The starting design is an antibody Fv set against the helices and strands of an archaeal HTH arsR-type domain-containing protein.

Target: MAIIGSAKKELLEAIGREPSHGYELSERVGISKSSVYDHLGDLFESDLVKFKKRGRRKVYELTDKGEKLLEALE

Starting design: VH: QVQLLESGAVLARPGTSVKISCKASGFTFTGDSMHWVKQRPGQGLEWIGGNEPDDGDPMYDPKFQGRVTITADTSTSTVFMELSSLRSEDTAVYYCARERFAGLPYWGQGTLVTVSS VL: DIQMTQSPSSLSASVGDRVTITCKASQDIDDLLSWYQQKPEKAPKSLIYYASRLADGVPSRFSGSGSGTDYTLTISSLQPEDFATYYCLQDYTLPYTFGGGTKVEIK

Structure prediction before any mutation:
């Protein structure tokens, strides 16, 4: 069974509830912006998070894999 | 290893079109954007546009809207840029680049397009 | 559209010097600012992303800082291989825009 850190789990949960811009995640999860970007990098490399352009800006969303992982952790 | 390999140099006449390619390897062609960047001789970098590989919708700088077409073929992991109605100021090196969650960490080697009469 | 004002446009420096290059955005770009190094006839190379994150394989003498509208690339002790042109890029909002570039030349 894979172990995921609490900050990464909180980010996955936050993104799963609502796709978000990066700076919003810092406020929603209560961790520093620099920590959010470190975790997003790891989540992106693990294919748990992707981004899309909505209008003219990036928005982060869960991949199918990210959704399945979050379901398994609940 | 991520690699972006662009098509070879092109010599074209004014008023014609050119289509250049960028083949990606070493990554899954999903969840990222591919972009094209222009650099005239001795000049800076200028973003042209990009596309999302899996949904296919291109985005362009308004300065290039109407003359540039960016497409992708996910089955071959290749993106294309077609530039029409060529003029002398289109002489430039054209780079493809892969966007990650931030920035453009991976670049092709560049394709020189020369437009001369 | 976001304008990126990069300064200086060129500078001369000696090996061992501390070099500072700035980019100013016309609006807040939420740290979505990256830095690239380009040597003649070569593709740009990523140095910094998210304003301050060092790209893989980039020497620690390179650092990025700043927030909001004001961003800085610093080379703490310039080396012979660092003579190049440097660009910033904002990827906060489309269209993405580069700074005008800073050419770092040997003094």
């Amino acid at each position: 069974m894979a172990i995921i850190g609490s900050a990464k789990k909180e980010l996955l949960e936050a993104i799963g509830r609502e796709p978000s811009h990066g700076y919003e995640l810092s406020e929603r999860v209560g961790i520093s912006k620099s920590s959010v970007y470190d975790h997003l990098g790891d989540l992106f490399e693990s294919d748990l998070v992707k981004f899309k352009k909505r209008g003219r800006r990036k928005v982060y969303e869960l991949t199918d894999k990210g959704e399945k992982l979050l379901e398994a952790l609940e | 290893q991520v690699q972006l390999l662009e098509s070879g140099a092109v010599l074209a006449r004014p008023g014609t079109s050119v289509k250049i390619s960028c083949k990606a390897s070493g990554f899954t062609f999903t969840g990222d954007s591919m972009h094209w960047v222009k650099q005239r001789p001795g000049q800076g970098l200028e973003w042209i546009g990009g596309n999302e590989p899996d949904d296919g919708d291109p985005m362009y700088d308004p300065k290039f809207q109407g003359r540039v077409t960016i497409t992708a073929d996910t089955s071959t992991s290749t993106v294309f840029m077609e530039l029409s109605s060529l003029r002398s100021e289109d002489t430039a090196v054209y780079y493809c680049a892969r966007e990650r969650f931030a920035g453009l960490p991976y670049w092709g080697q560049g394709t020189l397009v020369t437009v001369s009469s | 559209d976001i304008q990126m004002t990069q300064s200086p446009s060129s500078l001369s420096a000696s090996v061992g010097d501390r070099v500072t290059i700035t980019c100013k955005a016309s609006q807040d770009i939420d740290d979505l600012l990256s830095w690239y190094q380009q040597k003649p006839e070569k593709a740009p190379k990523s140095l910094i992303y998210y304003a301050s994150r060092l790209a893989d394989g980039v020497p620690s003498r390179f650092s990025g800082s700043g927030s909001g509208t004001d961003y800085t690339l610093t080379i703490s002790s310039l080396q012979p291989e660092d003579f190049a042109t440097y660009y910033c890029l904002q990827d906060y909002t489309l269209p993405y825009t580069f700074g005008g570039g800073t050419k770092v030349e040997i003094k």

All structures and binding outcomes here come from computation, not experiment. Numbering runs sequentially along each chain. Binder residues are marked heavy or light, and unmarked residues belong to the target.

Heavy CDR-H3 lies against G41, F44, F51 and Y60, while acidic binder residues pair with K52, K53 and K58. Light CDR-L3 follows R56 and R57, and the other light loops meet K33, Y37 and D38. This design is the first running best.

## Variant 1: heavy 31

Heavy G31, in CDR-H1, only grazes F51. What does heavy G31P do?

Result: Computed binding goes down sharply, with no reliable pose. Proline may restrict a backbone that glycine leaves flexible.

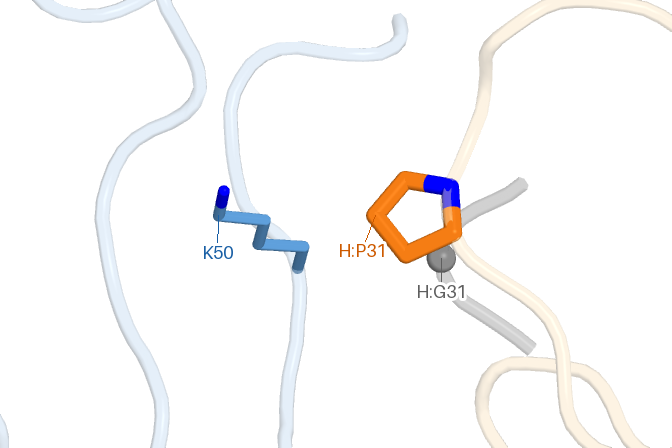
Heavy G31P near K50, with the old side chain gray, the new one orange and target residues blue. Here and below, any dashes link polar atoms that lie close in one sampled model; only those that persist from model to model count as bonds in the text.

## Variant 2: heavy 31 again

How does heavy G31V fare at the same spot beside F51?

Result: Computed binding drops steeply, and the pose is uncertain. Valine branches close to the backbone and may crowd the loop.

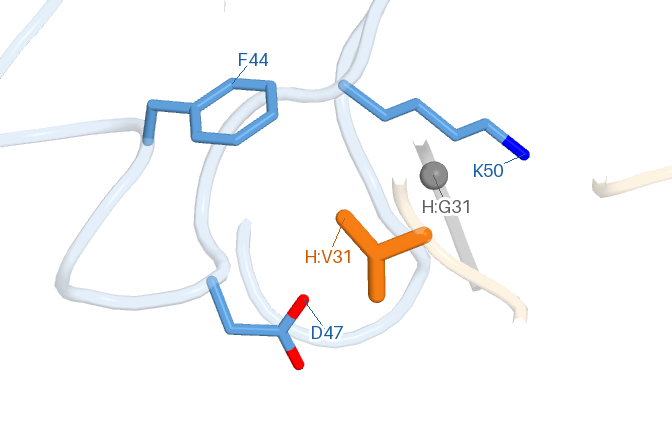
Heavy G31V laid onto the earlier pose, with F44, D47 and K50.

## Variant 3: heavy 31, light 94

Light L94, in CDR-L3, rests on R56 and hydrogen-bonds to it through the backbone. What if light L94D accompanies heavy G31V?

Result: Computed binding goes far down, without a dependable pose. The valine does this alone, so the aspartate cannot be judged.

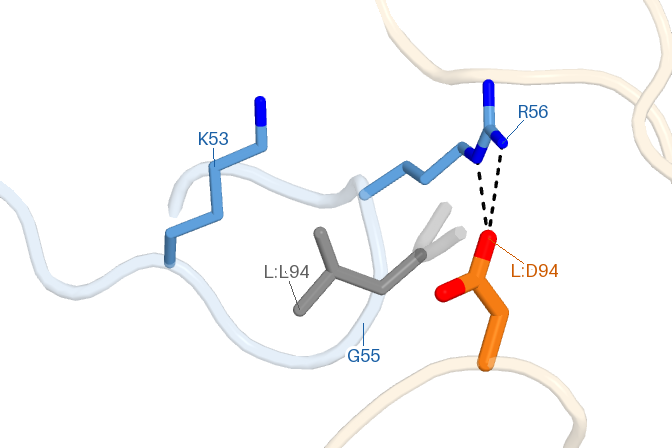
Light L94D beside K53, G55 and R56.

## Variant 4: heavy 31 and 55

Heavy D55, in CDR-H2, forms a salt bridge with K52. What follows from heavy D55Y together with heavy G31T?

Result: Computed binding falls heavily, and no pose is convincing. Threonine branches like valine and tyrosine removes a charge, so either could be responsible.

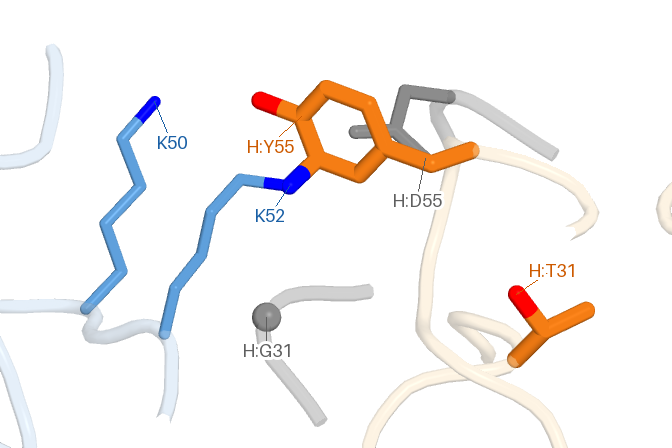
Heavy D55Y and heavy G31T with K50 and K52.

## Variant 5: heavy 101

Heavy F101, in CDR-H3, lies against G41, F44 and Y60, its backbone bonded to K58. What does heavy F101P change?

Result: Computed binding goes up, and this becomes the running best. Proline keeps those contacts, adds L40 and F51, and gains a backbone hydrogen bond to Y60. Its compact ring probably lets the loop settle into this hydrophobic pocket.

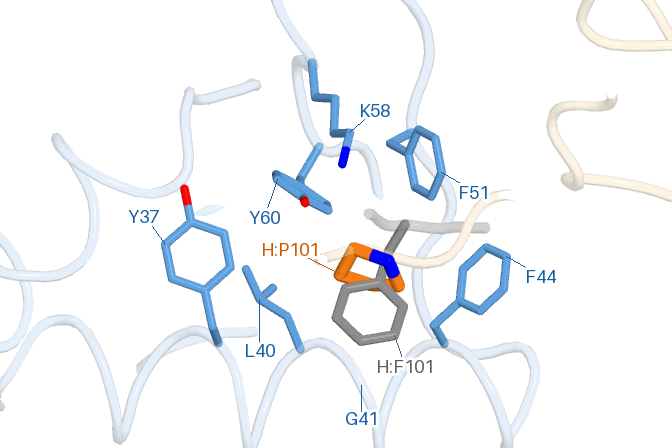
Heavy F101P among Y37, L40, G41, F44, F51, K58 and Y60.

## Variant 6: light 94

Light L94 now touches both K53 and R56. How does light L94R compare?

Result: There is a large fall in computed binding. Arginine holds on to R56 but loses K53, and its positive charge likely suits neither neighbour.

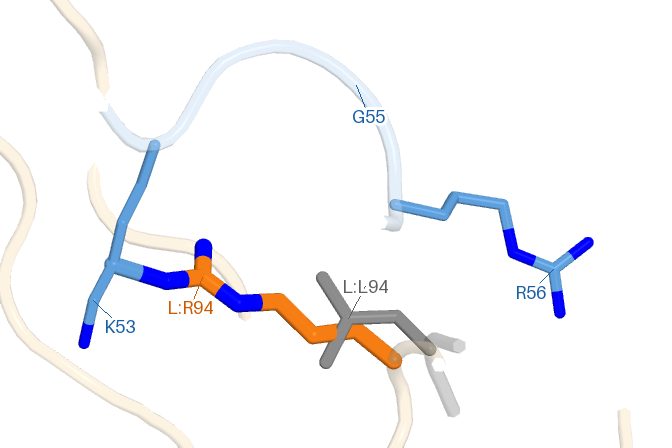
Light L94R beside K53, G55 and R56.

## Variant 7: light 32 and 53

Light L32 (CDR-L1) leans on Y37, and light R53 (CDR-L2) pairs with D38. What happens with light L32R and light R53N?

Result: Computed binding goes down. The arginine hydrogen-bonds to Y37 but brings positive charge near K58, while the asparagine trades the D38 salt bridge for hydrogen bonds to S34. Heavy E52 also loses its salt bridge to K53. Poorer charge matching is a plausible cause.

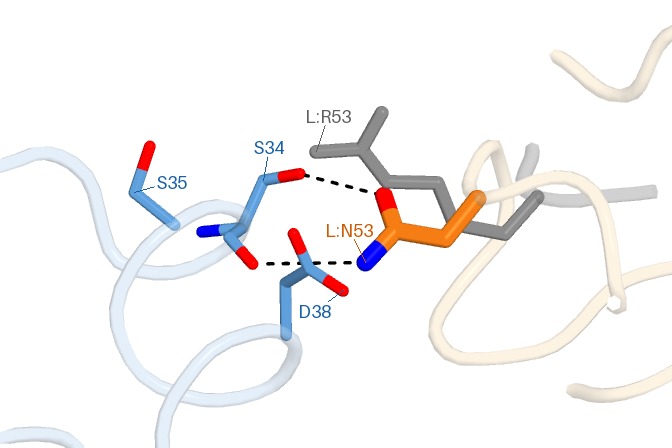
Light R53N with S34, S35 and D38.

## Variant 8: heavy 100, light 32

Heavy R100, in CDR-H3, touches F44, pairs with E45 and hydrogen-bonds to G41 and K58. Light L32 sits on Y37. What do heavy R100H and light L32V bring?

Result: Computed binding goes down a long way, and the pose changes. The histidine only brushes G30, and the valine meets Y23 and K33. These shifted contacts do not reveal which replacement is responsible.

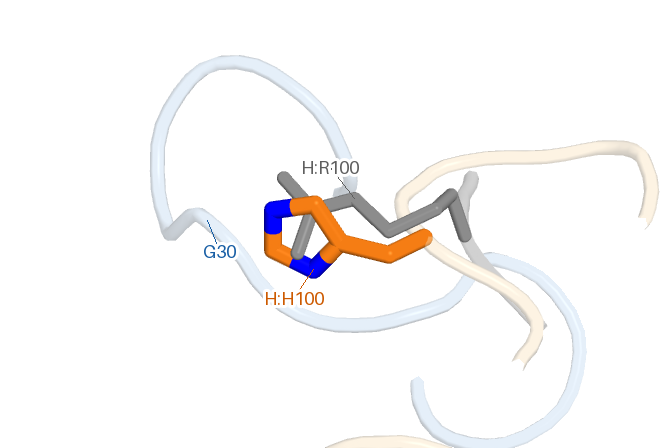
Heavy R100H near G30, with the old binder laid onto the new pose.

## Variant 9: heavy 100, light 94

With heavy R100 still on F44 and E45, and light L94 on K53 and R56, how do heavy R100V and light L94V fare?

Result: Computed binding rises, and both carry into the running best. Heavy V100 keeps F44 and the backbone bond to K58, giving up the E45 salt bridge. Light V94 retains both partners, and heavy P53 now touches K52. Smaller side chains may allow a closer fit, though neither is tested alone.

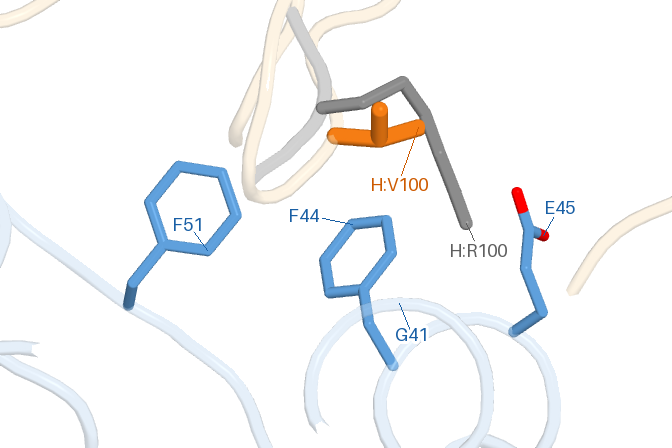
Heavy R100V with G41, F44, E45 and F51.

## Variant 10: heavy 102 and 104

In CDR-H3, heavy A102 skims Y37 and K58, and heavy L104 has no lasting target contact. What comes of heavy A102T with heavy L104A?

Result: Computed binding drops greatly, leaving no reliable pose. The contacts explain little, though these residues may support the loop's shape.

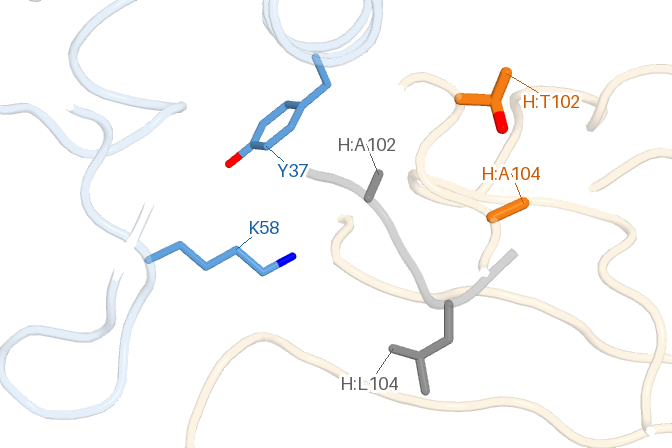
Heavy A102T and heavy L104A laid onto the earlier pose, with Y37 and K58.

## Variant 11: heavy 31 and 53

Heavy G31 now makes no steady contact, and heavy P53, in CDR-H2, rests on K52. What do heavy G31N and heavy P53I do?

Result: Computed binding goes up, and the pair joins the running best. The asparagine hydrogen-bonds to D47 and touches K50 and T63, while the isoleucine has no steady partner. Heavy T28 also bonds to D47, and heavy S33 to K53. Asparagine may fit because it lacks proline's ring and the early branching of valine and threonine. However, the isoleucine and earlier replacements could also matter.

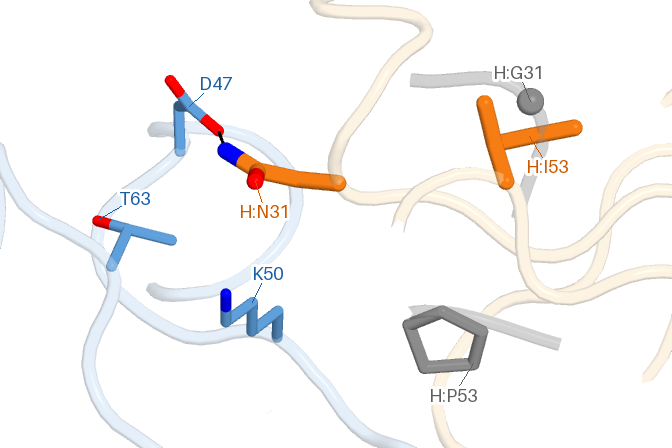
Heavy G31N and heavy P53I with D47, K50 and T63, the old binder laid onto the new pose.

## Variant 12: heavy 101, light 96

Heavy P101 fills the pocket around F44, and light Y96, in CDR-L3, touches K53. What if heavy P101F is combined with light Y96L?

Result: Computed binding falls steeply in a different pose. The phenylalanine leaves F44 and F51 for G22, V36 and Y37, and the leucine moves to R56. Phenylalanine holds the original pose in the starting design, so it may not be the sole cause.

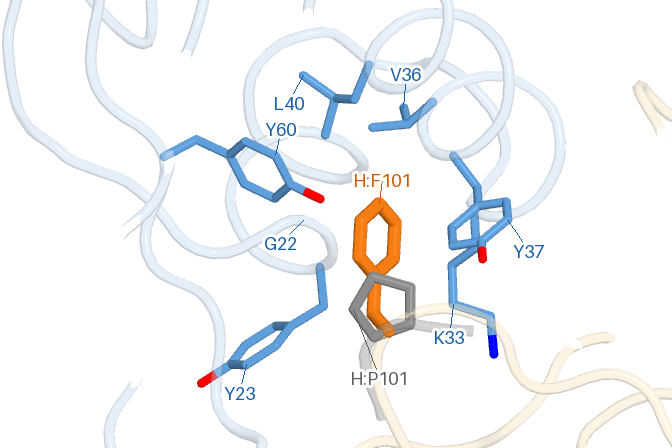
Heavy P101F with G22, Y23, K33, V36, Y37, L40 and Y60, the old binder laid onto the new pose.

## Variant 13: heavy 99

Heavy E99, in CDR-H3, lies on F51 and forms salt bridges with K53 and K58. What is the effect of heavy E99D?

Result: Computed binding goes down sharply, and the pose becomes uncertain. The charge is unchanged, so aspartate is probably too short to bridge the lysines.

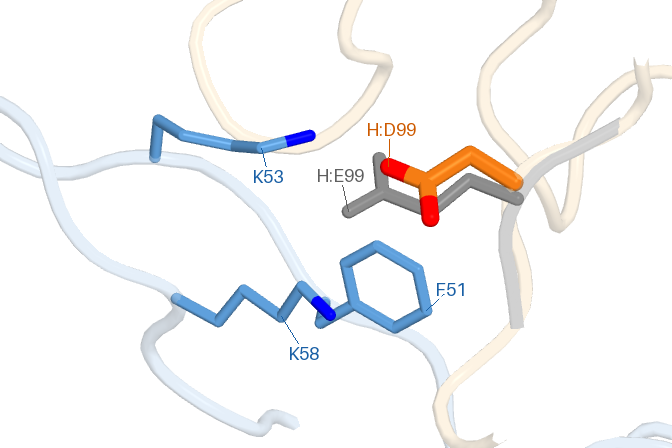
Heavy E99D laid onto the earlier pose, with F51, K53 and K58.

## Variant 14: heavy 101, light 95

Heavy P101 occupies its pocket, while light P95, in CDR-L3, hardly meets R56. How do heavy P101I and light P95A compare?

Result: The loss in computed binding is large. Isoleucine gains Y37 but loses F51 and the backbone bond to Y60, and alanine still only grazes R56. Hydrogen bonds to D47 and E45 disappear elsewhere. Removing either proline may reshape its loop.

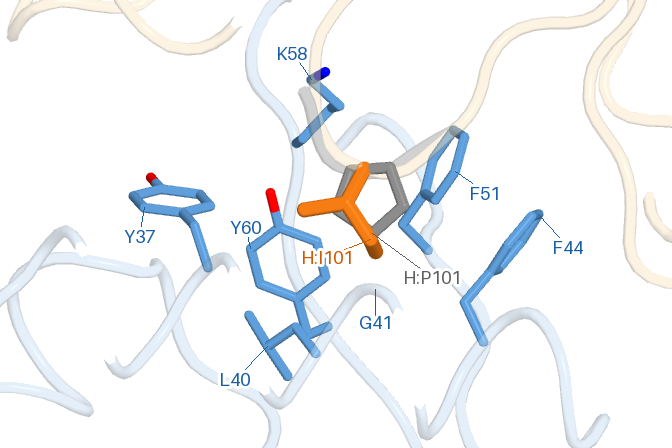
Heavy P101I among Y37, L40, G41, F44, F51, K58 and Y60.

## Variant 15: light 92

Light Y92, in CDR-L3, stacks against R57 and hydrogen-bonds to it. What does light Y92F do?

Result: Computed binding holds about level, and the running best keeps tyrosine. Phenylalanine stays on R57 and also touches Y23, suggesting that the hydroxyl is dispensable.

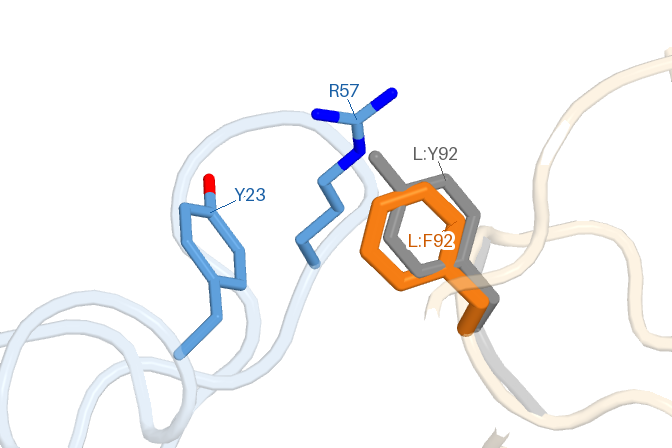
Light Y92F with Y23 and R57.

## Variant 16: heavy 55, light 94

Heavy D55 pairs with K52, and light V94 touches K53 and bonds to R56. What follows from heavy D55Y and light V94F?

Result: Computed binding goes far down. Tyrosine touches K52 without a salt bridge, and phenylalanine keeps K53 but loses R56. Both the missing charge and the added bulk could contribute.

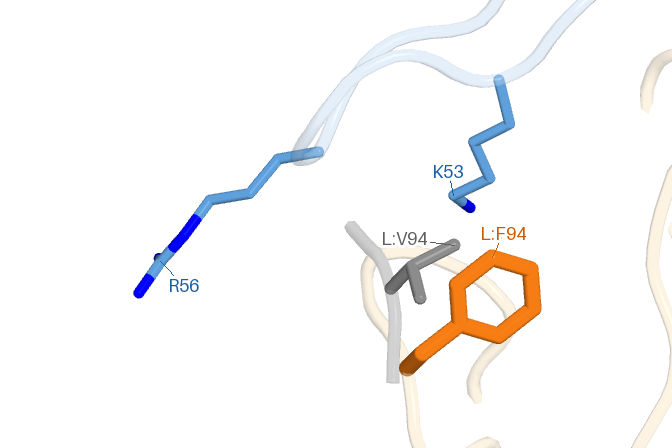
Light V94F with K53 and R56.

## Variant 17: heavy 98, light 49

Heavy R98, in CDR-H3, rests on F44 and pairs with E45. Light Y49, in the framework, brushes D38. What happens with heavy R98G and light Y49L?

Result: Computed binding drops steeply. Neither new residue holds a target contact, and heavy T28 loses D47. Light R53 gains a salt bridge to D42, but this apparently cannot offset the losses.

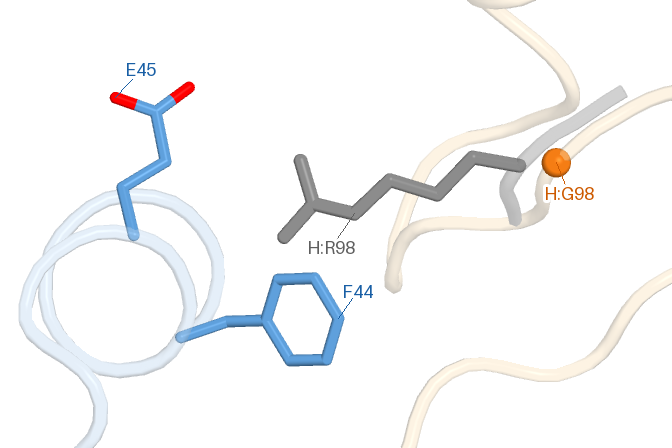
Heavy R98G with F44 and E45.

## The overall best

Variant 11 is the overall best, with a confidently modelled interface and computed binding far above the start. It carries heavy G31N, heavy P53I, heavy R100V, heavy F101P and light L94V.

Final design: VH: QVQLLESGAVLARPGTSVKISCKASGFTFTNDSMHWVKQRPGQGLEWIGGNEIDDGDPMYDPKFQGRVTITADTSTSTVFMELSSLRSEDTAVYYCAREVPAGLPYWGQGTLVTVSS VL: DIQMTQSPSSLSASVGDRVTITCKASQDIDDLLSWYQQKPEKAPKSLIYYASRLADGVPSRFSGSGSGTDYTLTISSLQPEDFATYYCLQDYTVPYTFGGGTKVEIK

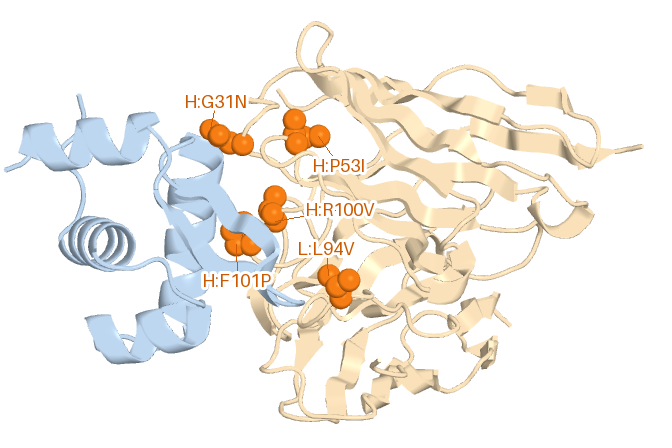
The final complex, with the target pale blue, the binder pale orange and side chains that differ from the start as orange spheres.

## What this target wants

The predictions favor compact hydrophobic residues at the centre, with heavy P101 in the pocket of L40, G41, F44, F51 and Y60, and heavy V100 beside F44.

Around this core they favor matched charges. Heavy E99 appears to need glutamate's full reach to K53 and K58, while heavy E52, heavy D54, heavy D55 and light D91 add acidic partners for the target's lysines. Heavy R98 and light R53 answer E45 and D38.

At the edges, the preferred design has polar heavy N31 by D47, small light V94 with its backbone bonded to R56, and an aromatic ring at light 92 against R57.

The predictions disfavor proline or valine at heavy 31, a shorter acid at heavy 99 and arginine at light 94. Paired replacements give less certain warnings against threonine at heavy 31, larger side chains at heavy 101, phenylalanine at light 94, positive charge near K58 and disturbing heavy A102 and heavy L104.